Side-chain substitutions in a minibinder to ribosomal protein L20

The target is L20, a protein of the 50S ribosomal subunit, from the Microgenomates group.

Target sequence: MTKHRLVKAASEATLHAGQYAYAGRKLRKRQLRSLWITRLNIALRQAGMTYSTFINRLKVANITINRKILAEMAVNDSNSFKAIIDKVK

Starting binder sequence: ESPARRQAKAALREAAEILREMAEEVDDPDLLAEARMLIGLVDDDDDDWDEDDLLLLIVEMIITIIKILRRRRERRRRQ

Predicted complex (target, then binder):
């Protein structure tokens, strides 16, 4: 049936376009978390620290978020990940 | 809800407030998109993040704020 083939072809085209929009709208916690951990581990590896140690340090440190601390971190020559890592070492 | 989780949520809200204010003047579209995505994650009250995930989100927000601050300093030096 020609109508059935047209629906299938349109569904496949929608799947490809939807896959692109799908990634932008449907990025799940698990996928986003994995991306963040991957990027963070590159910087942690350079600092000789594991991800689990870093997260535990954050829990113990009772991180205080304010403009003064963030501005101080922004002045460093280090990249943004290293600035945070150095803050909790 | 544990005290540690409550504290992490409070820190996350503080970071989001700072990021929202700073994003108003961002001229880099990629950085603006990153900031808006992070803010959206915080504004979703139904989000069931565990404590480790909240800390990761806080880290990502801090990184984005630092990038914005550094970009502002670069712009001021040129102007």
């Amino acid at each position: 049936m020609t109508k059935h083939r047209l629906v299938k072809a349109a569904s496949e085209a929608t799947l490809h376009a939807g896959q692109y929009a799908y990634a932008g709208r449907k990025l799940r916690k698990r996928q986003l978390r994995s991306l963040w951990i991957t990027r963070l581990n590159i910087a942690l590896r350079q600092a000789g620290m594991t991800y689990s140690t870093f997260i535990n340090r954050l829990k113990v440190a009772n991180i205080t978020i304010n403009r003064k601390i963030l501005a101080e971190m922004a002045v460093n020559d280090s990249n943004s990940f290293k600035a945070i890592i150095d803050k909790v070492k | 809800e544990s005290p540690a989780r409550r504290q992490a949520k409070a820190a996350l809200r503080e970071a989001a407030e700072i990021l929202r204010e700073m994003a108003e003047e961002v001229d880099d579209p990629d950085l603006l998109a990153e900031a808006r995505m992070l803010i959206g994650l915080v504004d979703d009250d139904d989000d069931d993040w565990d404590e480790d995930d909240l800390l990761l989100l806080i880290v990502e927000m801090i990184i984005t704020i630092i990038k914005i601050l550094r970009r502002r300093r670069e712009r001021r030096r040129r102007q």

The site is a hydrophobic surface that includes target Trp36, Ile65, Leu70, Phe81 and Ile84, bordered by lysines and arginines. The 79-residue binder meets it with three helices, chiefly the third. All structures and binding effects described here are computed estimates that experiments would have to confirm. Each design alters the parent sequence, the best binder so far, and substitutions always refer to the binder.

The first design is Gln7→Arg/Glu60→Met. Gln7 hydrogen-bonds to target Asn62, while Glu60 lies against target Trp36 and forms a salt bridge with target Arg39. This variant is predicted to gain affinity and becomes the parent sequence. Arg7 finds no steady partner, and Met60 keeps the tryptophan contact without the salt bridge. A nonpolar chain may suit this aromatic neighborhood, although the two effects are not separated.

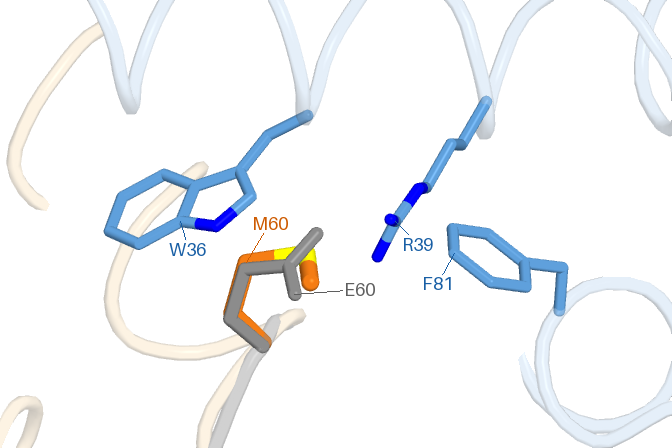
Glu60→Met near target Trp36, Arg39 and Phe81, with the old side chain gray, the new one orange and target residues blue. Only one of the repeated predictions is pictured each time, with dashes for its possible hydrogen bonds; the text follows the consensus of the predictions, so the two can differ.

In Met60→Glu/Arg73→Ala, Met60 starts against target Trp36, and Arg73 touches target Val75 and hydrogen-bonds to the backbone of target Ala74. Predicted affinity holds about steady, and the parent stays. Glu60 restores the salt bridge, while Ala73 loses contact. Binder Arg7 also reaches target Asn62, so gains and losses may cancel.

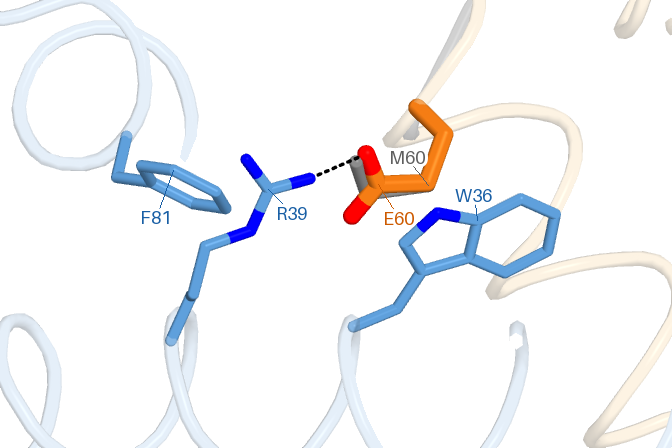
Met60→Glu beside target Trp36, Arg39 and Phe81.

Ala4→Arg/Lys67→Asp replaces an alanine with no steady contact and a lysine that grazes target Ser80. The design outperforms the parent in prediction and replaces it. Arg4 rests against target Lys59, and Asp67 hydrogen-bonds to target Ser80. Either added contact could contribute.

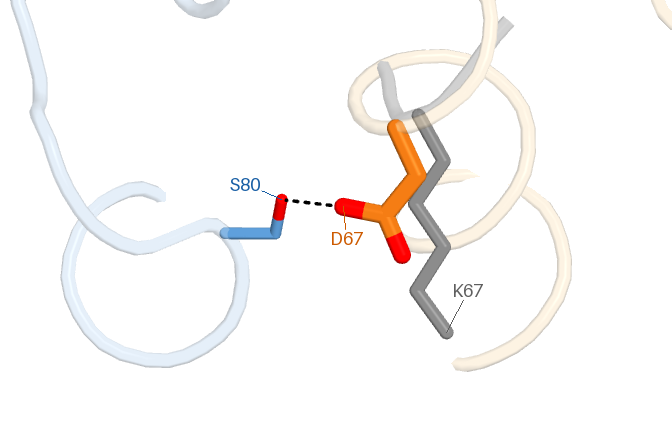
Lys67→Asp beside target Ser80.

Ile63→Leu/Ile65→Gln alters the third helix, where Ile63 contacts target Ser80, Phe81 and Ile84, and binder Ile65 contacts target Leu70. The pair appears to impair modelled binding severely and is discarded. Both new residues keep those partners, but binder Val59 loses target Leu58 and Ile84. Altered shape, or a polar amide against leucine, may disturb the packing.

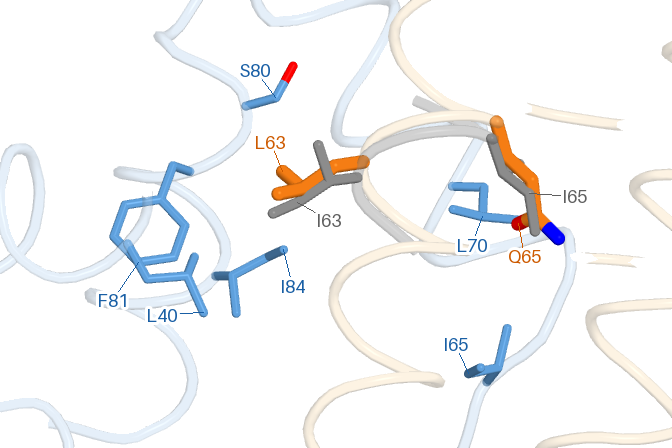
Ile63→Leu/Ile65→Gln among target Leu40, Ile65, Leu70, Ser80, Phe81 and Ile84.

In Ile18→Met/Leu32→Ile/Ile58→Gln, Ile18 initially touches target Asn66 and Arg67, Leu32 has no steady partner, and Ile58 brushes target Ile65. The variant is expected to keep roughly the same affinity, and the parent stays. Met18 and Gln58 both reach target Ile65 while binder Glu14 loses it, suggesting that contact is merely redistributed.

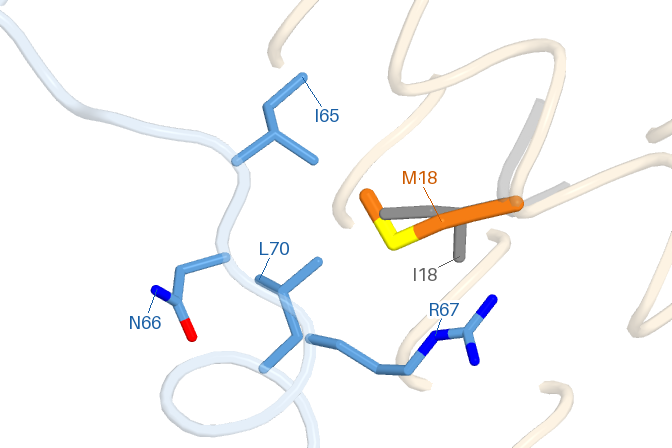
Ile18→Met near target Ile65, Asn66, Arg67 and Leu70.

Glu14→Lys/Ala15→Gly/Leu56→Lys changes two residues next to target Ile65, along with a leucine nestled against target Arg33, Trp36 and Ile37. Predicted affinity drops sharply, and the design is rejected. No reliable bound arrangement emerges. Lysine at 56 would put positive charge in a nonpolar spot beside an arginine, though the charge reversal at 14 or the helix-weakening glycine could also matter.

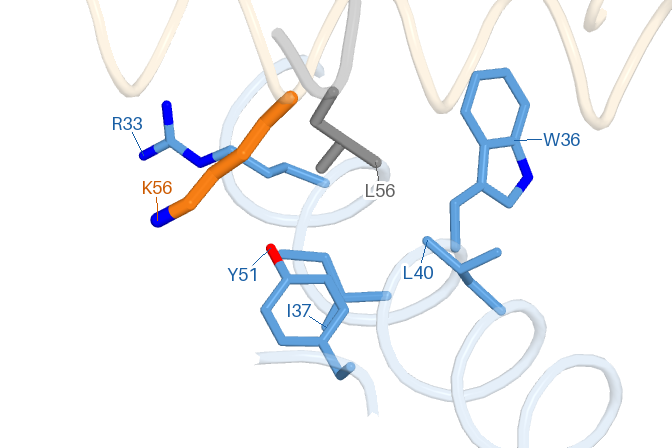
Leu56→Lys among target Arg33, Trp36, Ile37, Leu40 and Tyr51.

Arg4→Leu/Asp67→Gln revisits the contacts with target Lys59 and Ser80, respectively. The design about matches the parent in prediction and is not adopted. Leu4 still lies against the lysine, while Gln67 only skims the serine. Neither the arginine's charge nor the aspartate's hydrogen bond seems essential.

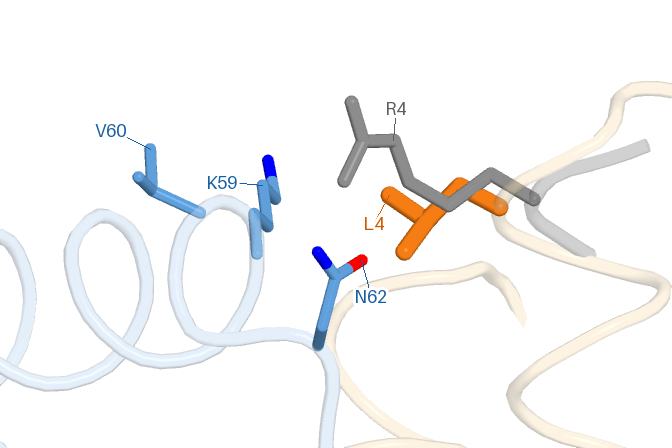
Arg4→Leu near target Lys59, Val60 and Asn62.

Asp50→Ser/Met60→Glu changes a loop residue with no steady contact and the methionine against target Trp36. It appears to impair computed binding and is set aside. Glu60 again pairs with target Arg39, while binder Arg70 loses its backbone hydrogen bond to target Ser78. The salt bridge seems no better than methionine's packing, although Ser50 may share responsibility.

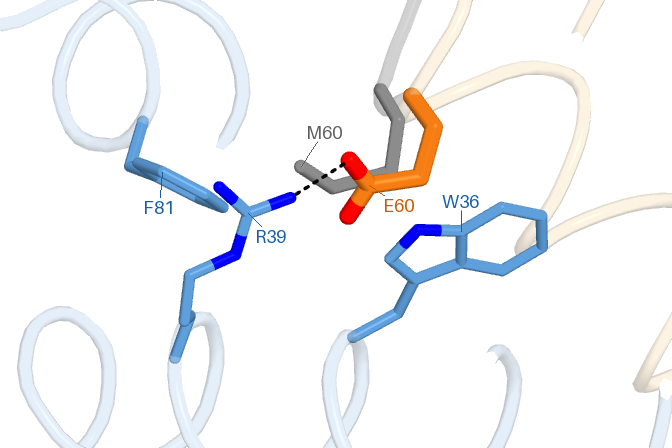
Met60→Glu with target Trp36, Arg39 and Phe81.

In Arg4→Ala/Ile18→Met/Met37→Ile/Ile62→Met, the original partners on the target are Lys59 for Arg4, Asn66 and Arg67 for Ile18, Leu32 and Trp36 for Met37, and Ile65, Leu70 and Ile84 for Ile62. The variant keeps about the same predicted affinity, so the parent stays. Ala4 and Ile37 give up contact, whereas Met62 adds target Ile63 and binder Ile66 adds target Leu70 and Ile84. These changes may offset each other.

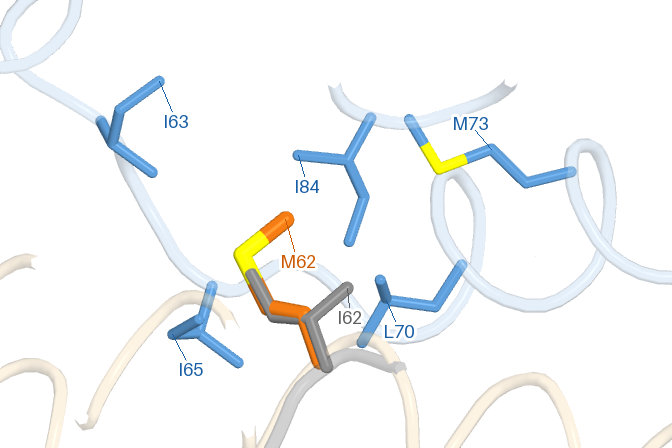
Ile62→Met among target Ile63, Ile65, Leu70, Met73 and Ile84.

Glu34→Trp/Met37→Asp/Asp67→Tyr replaces a glutamate that grazes target Arg39, the methionine on target Leu32 and Trp36, and the aspartate bonded to target Ser80. Predicted affinity falls steeply, and the design is dropped. The complex cannot be modelled with confidence. Aspartate is poorly suited to a nonpolar patch, and the new aromatic rings may crowd their surroundings.

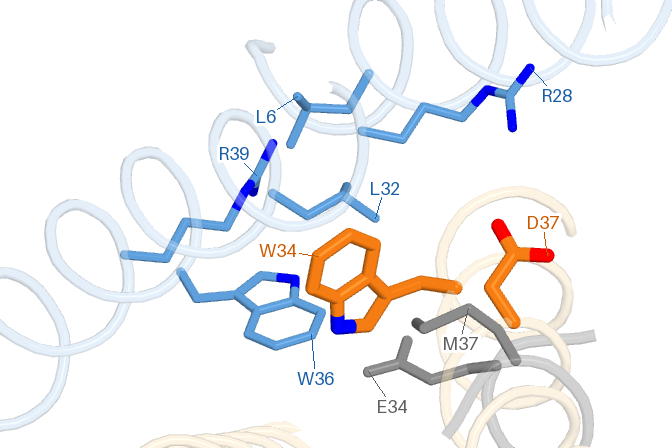
Glu34→Trp/Met37→Asp near target Leu6, Arg28, Leu32, Trp36 and Arg39.

Ala11→Asn/Met60→Gly alters an alanine in light contact with target Ile65 and the methionine on target Trp36. The design falls far short of the parent in prediction and is discarded. Its placement on the target is uncertain. Glycine offers the tryptophan no side chain and can destabilize a helix, making it a plausible cause.

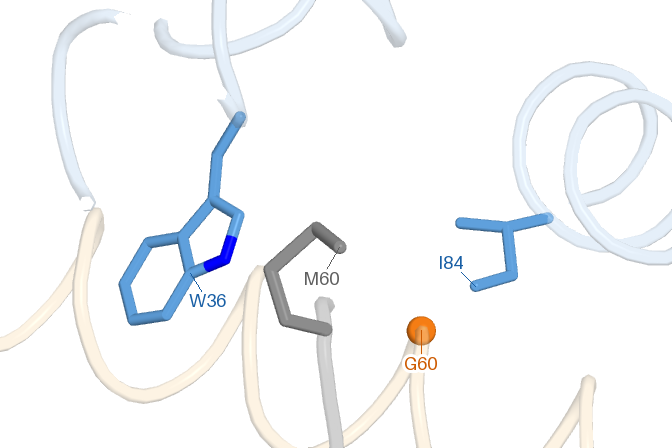
Met60→Gly near target Trp36 and Ile84, with the variant superposed on the parent's pose.

Met37→Leu/Leu55→Asp/Ile66→His/Arg70→Ile spans the site. Met37 touches target Leu32 and Trp36; Leu55, target Ile55, Leu58 and Lys59; and Ile66, target Met73, Ala74 and Ser80. Arg70 hydrogen-bonds to target Ser80 and the backbone of target Met73, Ala74 and Ser78. The set appears to impair modelled binding greatly and is rejected. Leu37 loses the tryptophan, Asp55 loses the hydrophobic packing, and Ile70 cannot form side-chain hydrogen bonds. New bonds from His66 to target Met73 and Ser80 apparently fail to compensate.

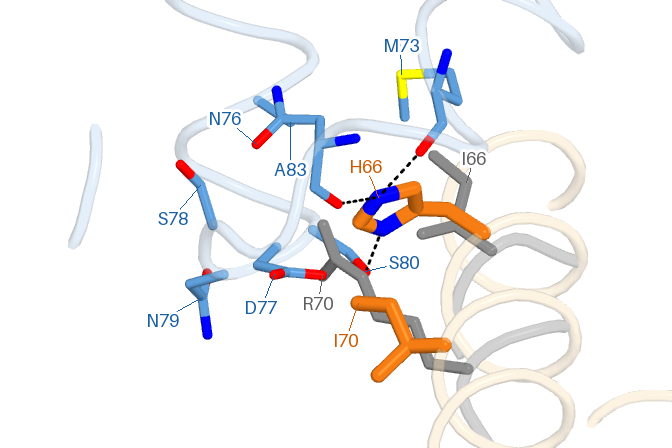
Ile66→His/Arg70→Ile beside target Met73, Asn76, Asp77, Ser78, Asn79, Ser80 and Ala83.

In Ala11→Asn/Asp44→Glu/Ile62→Met/Ile68→Leu, Ala11 and Asp44 begin in slight contact with target Ile65 and Arg25, respectively. Ile62 sits against target Ile65, Leu70 and Ile84, and Ile68 has no steady partner. The variant gains predicted affinity and becomes the parent sequence. Asn11 hydrogen-bonds to the backbone of target Ile63 and Ile65, the longer Glu44 forms a salt bridge with target Arg28, and Met62 again extends the packing. Credit cannot be divided, but Asn11 is tolerated here, which points to Gly60 in the earlier loss.

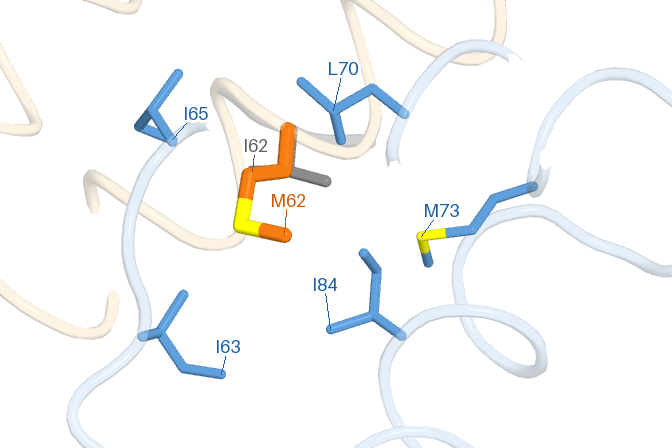
Ile62→Met with target Ile63, Ile65, Leu70, Met73 and Ile84.

Asp45→Gly/Ile63→Ala changes a loop aspartate with no steady contact and the isoleucine against target Ser80, Phe81 and Ile84. Predicted affinity goes down sharply, and the parent stays. No dependable complex is obtained. A looser loop, a smaller side chain at 63, or their combination could be responsible.

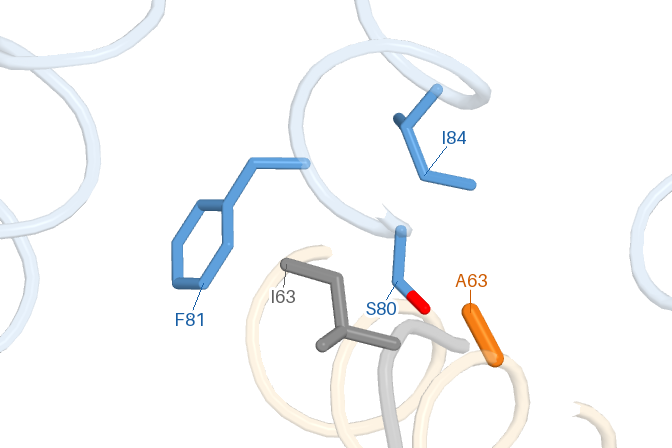
Ile63→Ala near target Ser80, Phe81 and Ile84, with the variant superposed on the parent's pose.

Glu14→Ala/Glu34→Lys/Ile66→Phe/Arg70→His replaces glutamates beside target Ile65 and Arg39, an isoleucine against target Leu70, Met73, Ala74, Ser80 and Ile84, and the arginine bonded to the target backbone around residues 73–78. The design badly underperforms the parent in prediction and is dropped. Its binding position is unresolved. Phenylalanine may be too bulky, histidine too short, and lysine repelled by target Arg39.

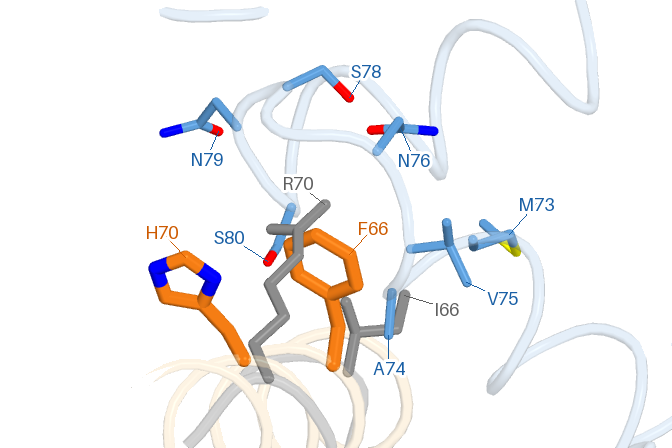
Ile66→Phe/Arg70→His beside target Met73 through Ser80, with the variant superposed on the parent's pose.

Glu17→Ala/Ala23→Ile/Ile63→Ala combines changes at two positions lacking steady contacts with shortening of the isoleucine against target Ser80, Phe81 and Ile84. It appears to improve computed binding and is carried forward. Ala63 retains only target Phe81, but binder Val59 gains target Leu40 and Phe81, and Glu34 pairs with target Arg39. The helix may settle differently, though the contacts do not reveal which substitution helps. Since alanine is acceptable here, the earlier loss probably involves Gly45.

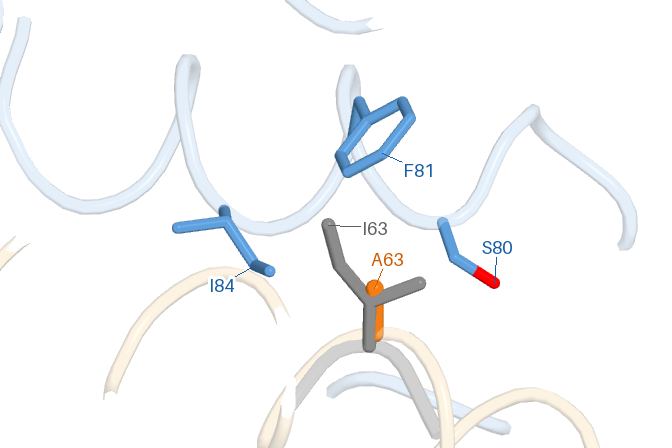
Ile63→Ala with target Ser80, Phe81 and Ile84.

In Arg7→Ser/Asp48→Phe/Leu56→Tyr, Arg7 initially hydrogen-bonds to target Asn62, the Asp48 backbone bonds to target Lys29, and Leu56 contacts target Arg33, Trp36 and Ile37. The variant is predicted to lose much affinity and is rejected. No convincing bound structure results. Like lysine, tyrosine may fit the leucine's space poorly, but neither is tested alone.

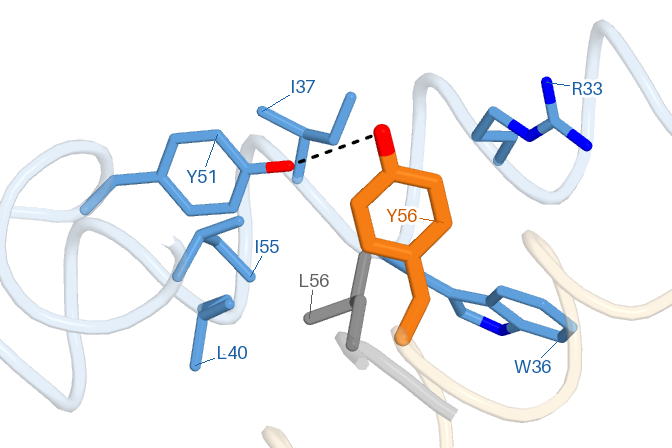
Leu56→Tyr among target Arg33, Trp36, Ile37, Leu40, Tyr51 and Ile55.

The best design overall carries Ala4→Arg/Gln7→Arg/Ala11→Asn/Glu17→Ala/Ala23→Ile/Asp44→Glu/Glu60→Met/Ile62→Met/Ile63→Ala/Lys67→Asp/Ile68→Leu. It is predicted to bind far better than the starting sequence, with a confidently modelled interface.

Final binder sequence: ESPRRRRAKANLREAAAILREMIEEVDDPDLLAEARMLIGLVDEDDDDWDEDDLLLLIVMMMATIIDLLRRRRERRRRQ

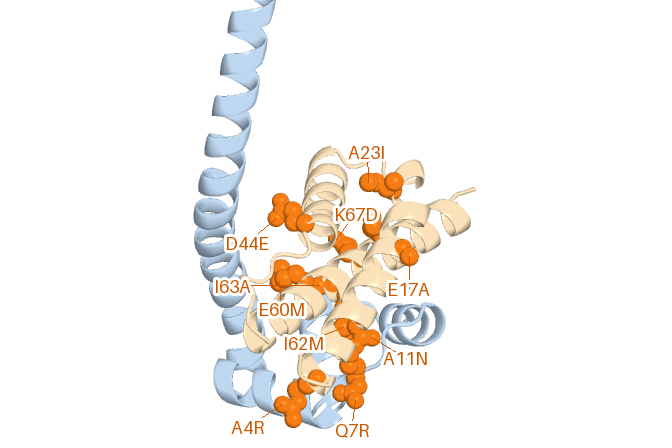
The whole final complex, with the target pale blue, the binder pale orange and side chains that differ from the start as orange spheres.

Against this target, the predictions favor an aliphatic core. Binder Met37, Leu38, Leu41, Leu56, Leu57 and Met60 surround target Trp36, while binder Leu55, Val59, Met62, Ile65 and Ile66 cover the surface running from target Leu58 to Ile84. Position 63 can be small in a suitable background. At the edges, the predictions favor Asn11 and Arg70 for hydrogen bonds to the target backbone, and acidic residues at binder positions 14, 21, 34, 44, 52 and 53 facing the target's arginines and lysines. Positions 4 and 18 seem more permissive.

Because substitutions come in groups, the cautions are inferences. The predictions argue against charge at binder positions 37, 55 and 56, rings at 56 and 66, shortening Arg70, replacing edge glutamates with lysine, and introducing glycine.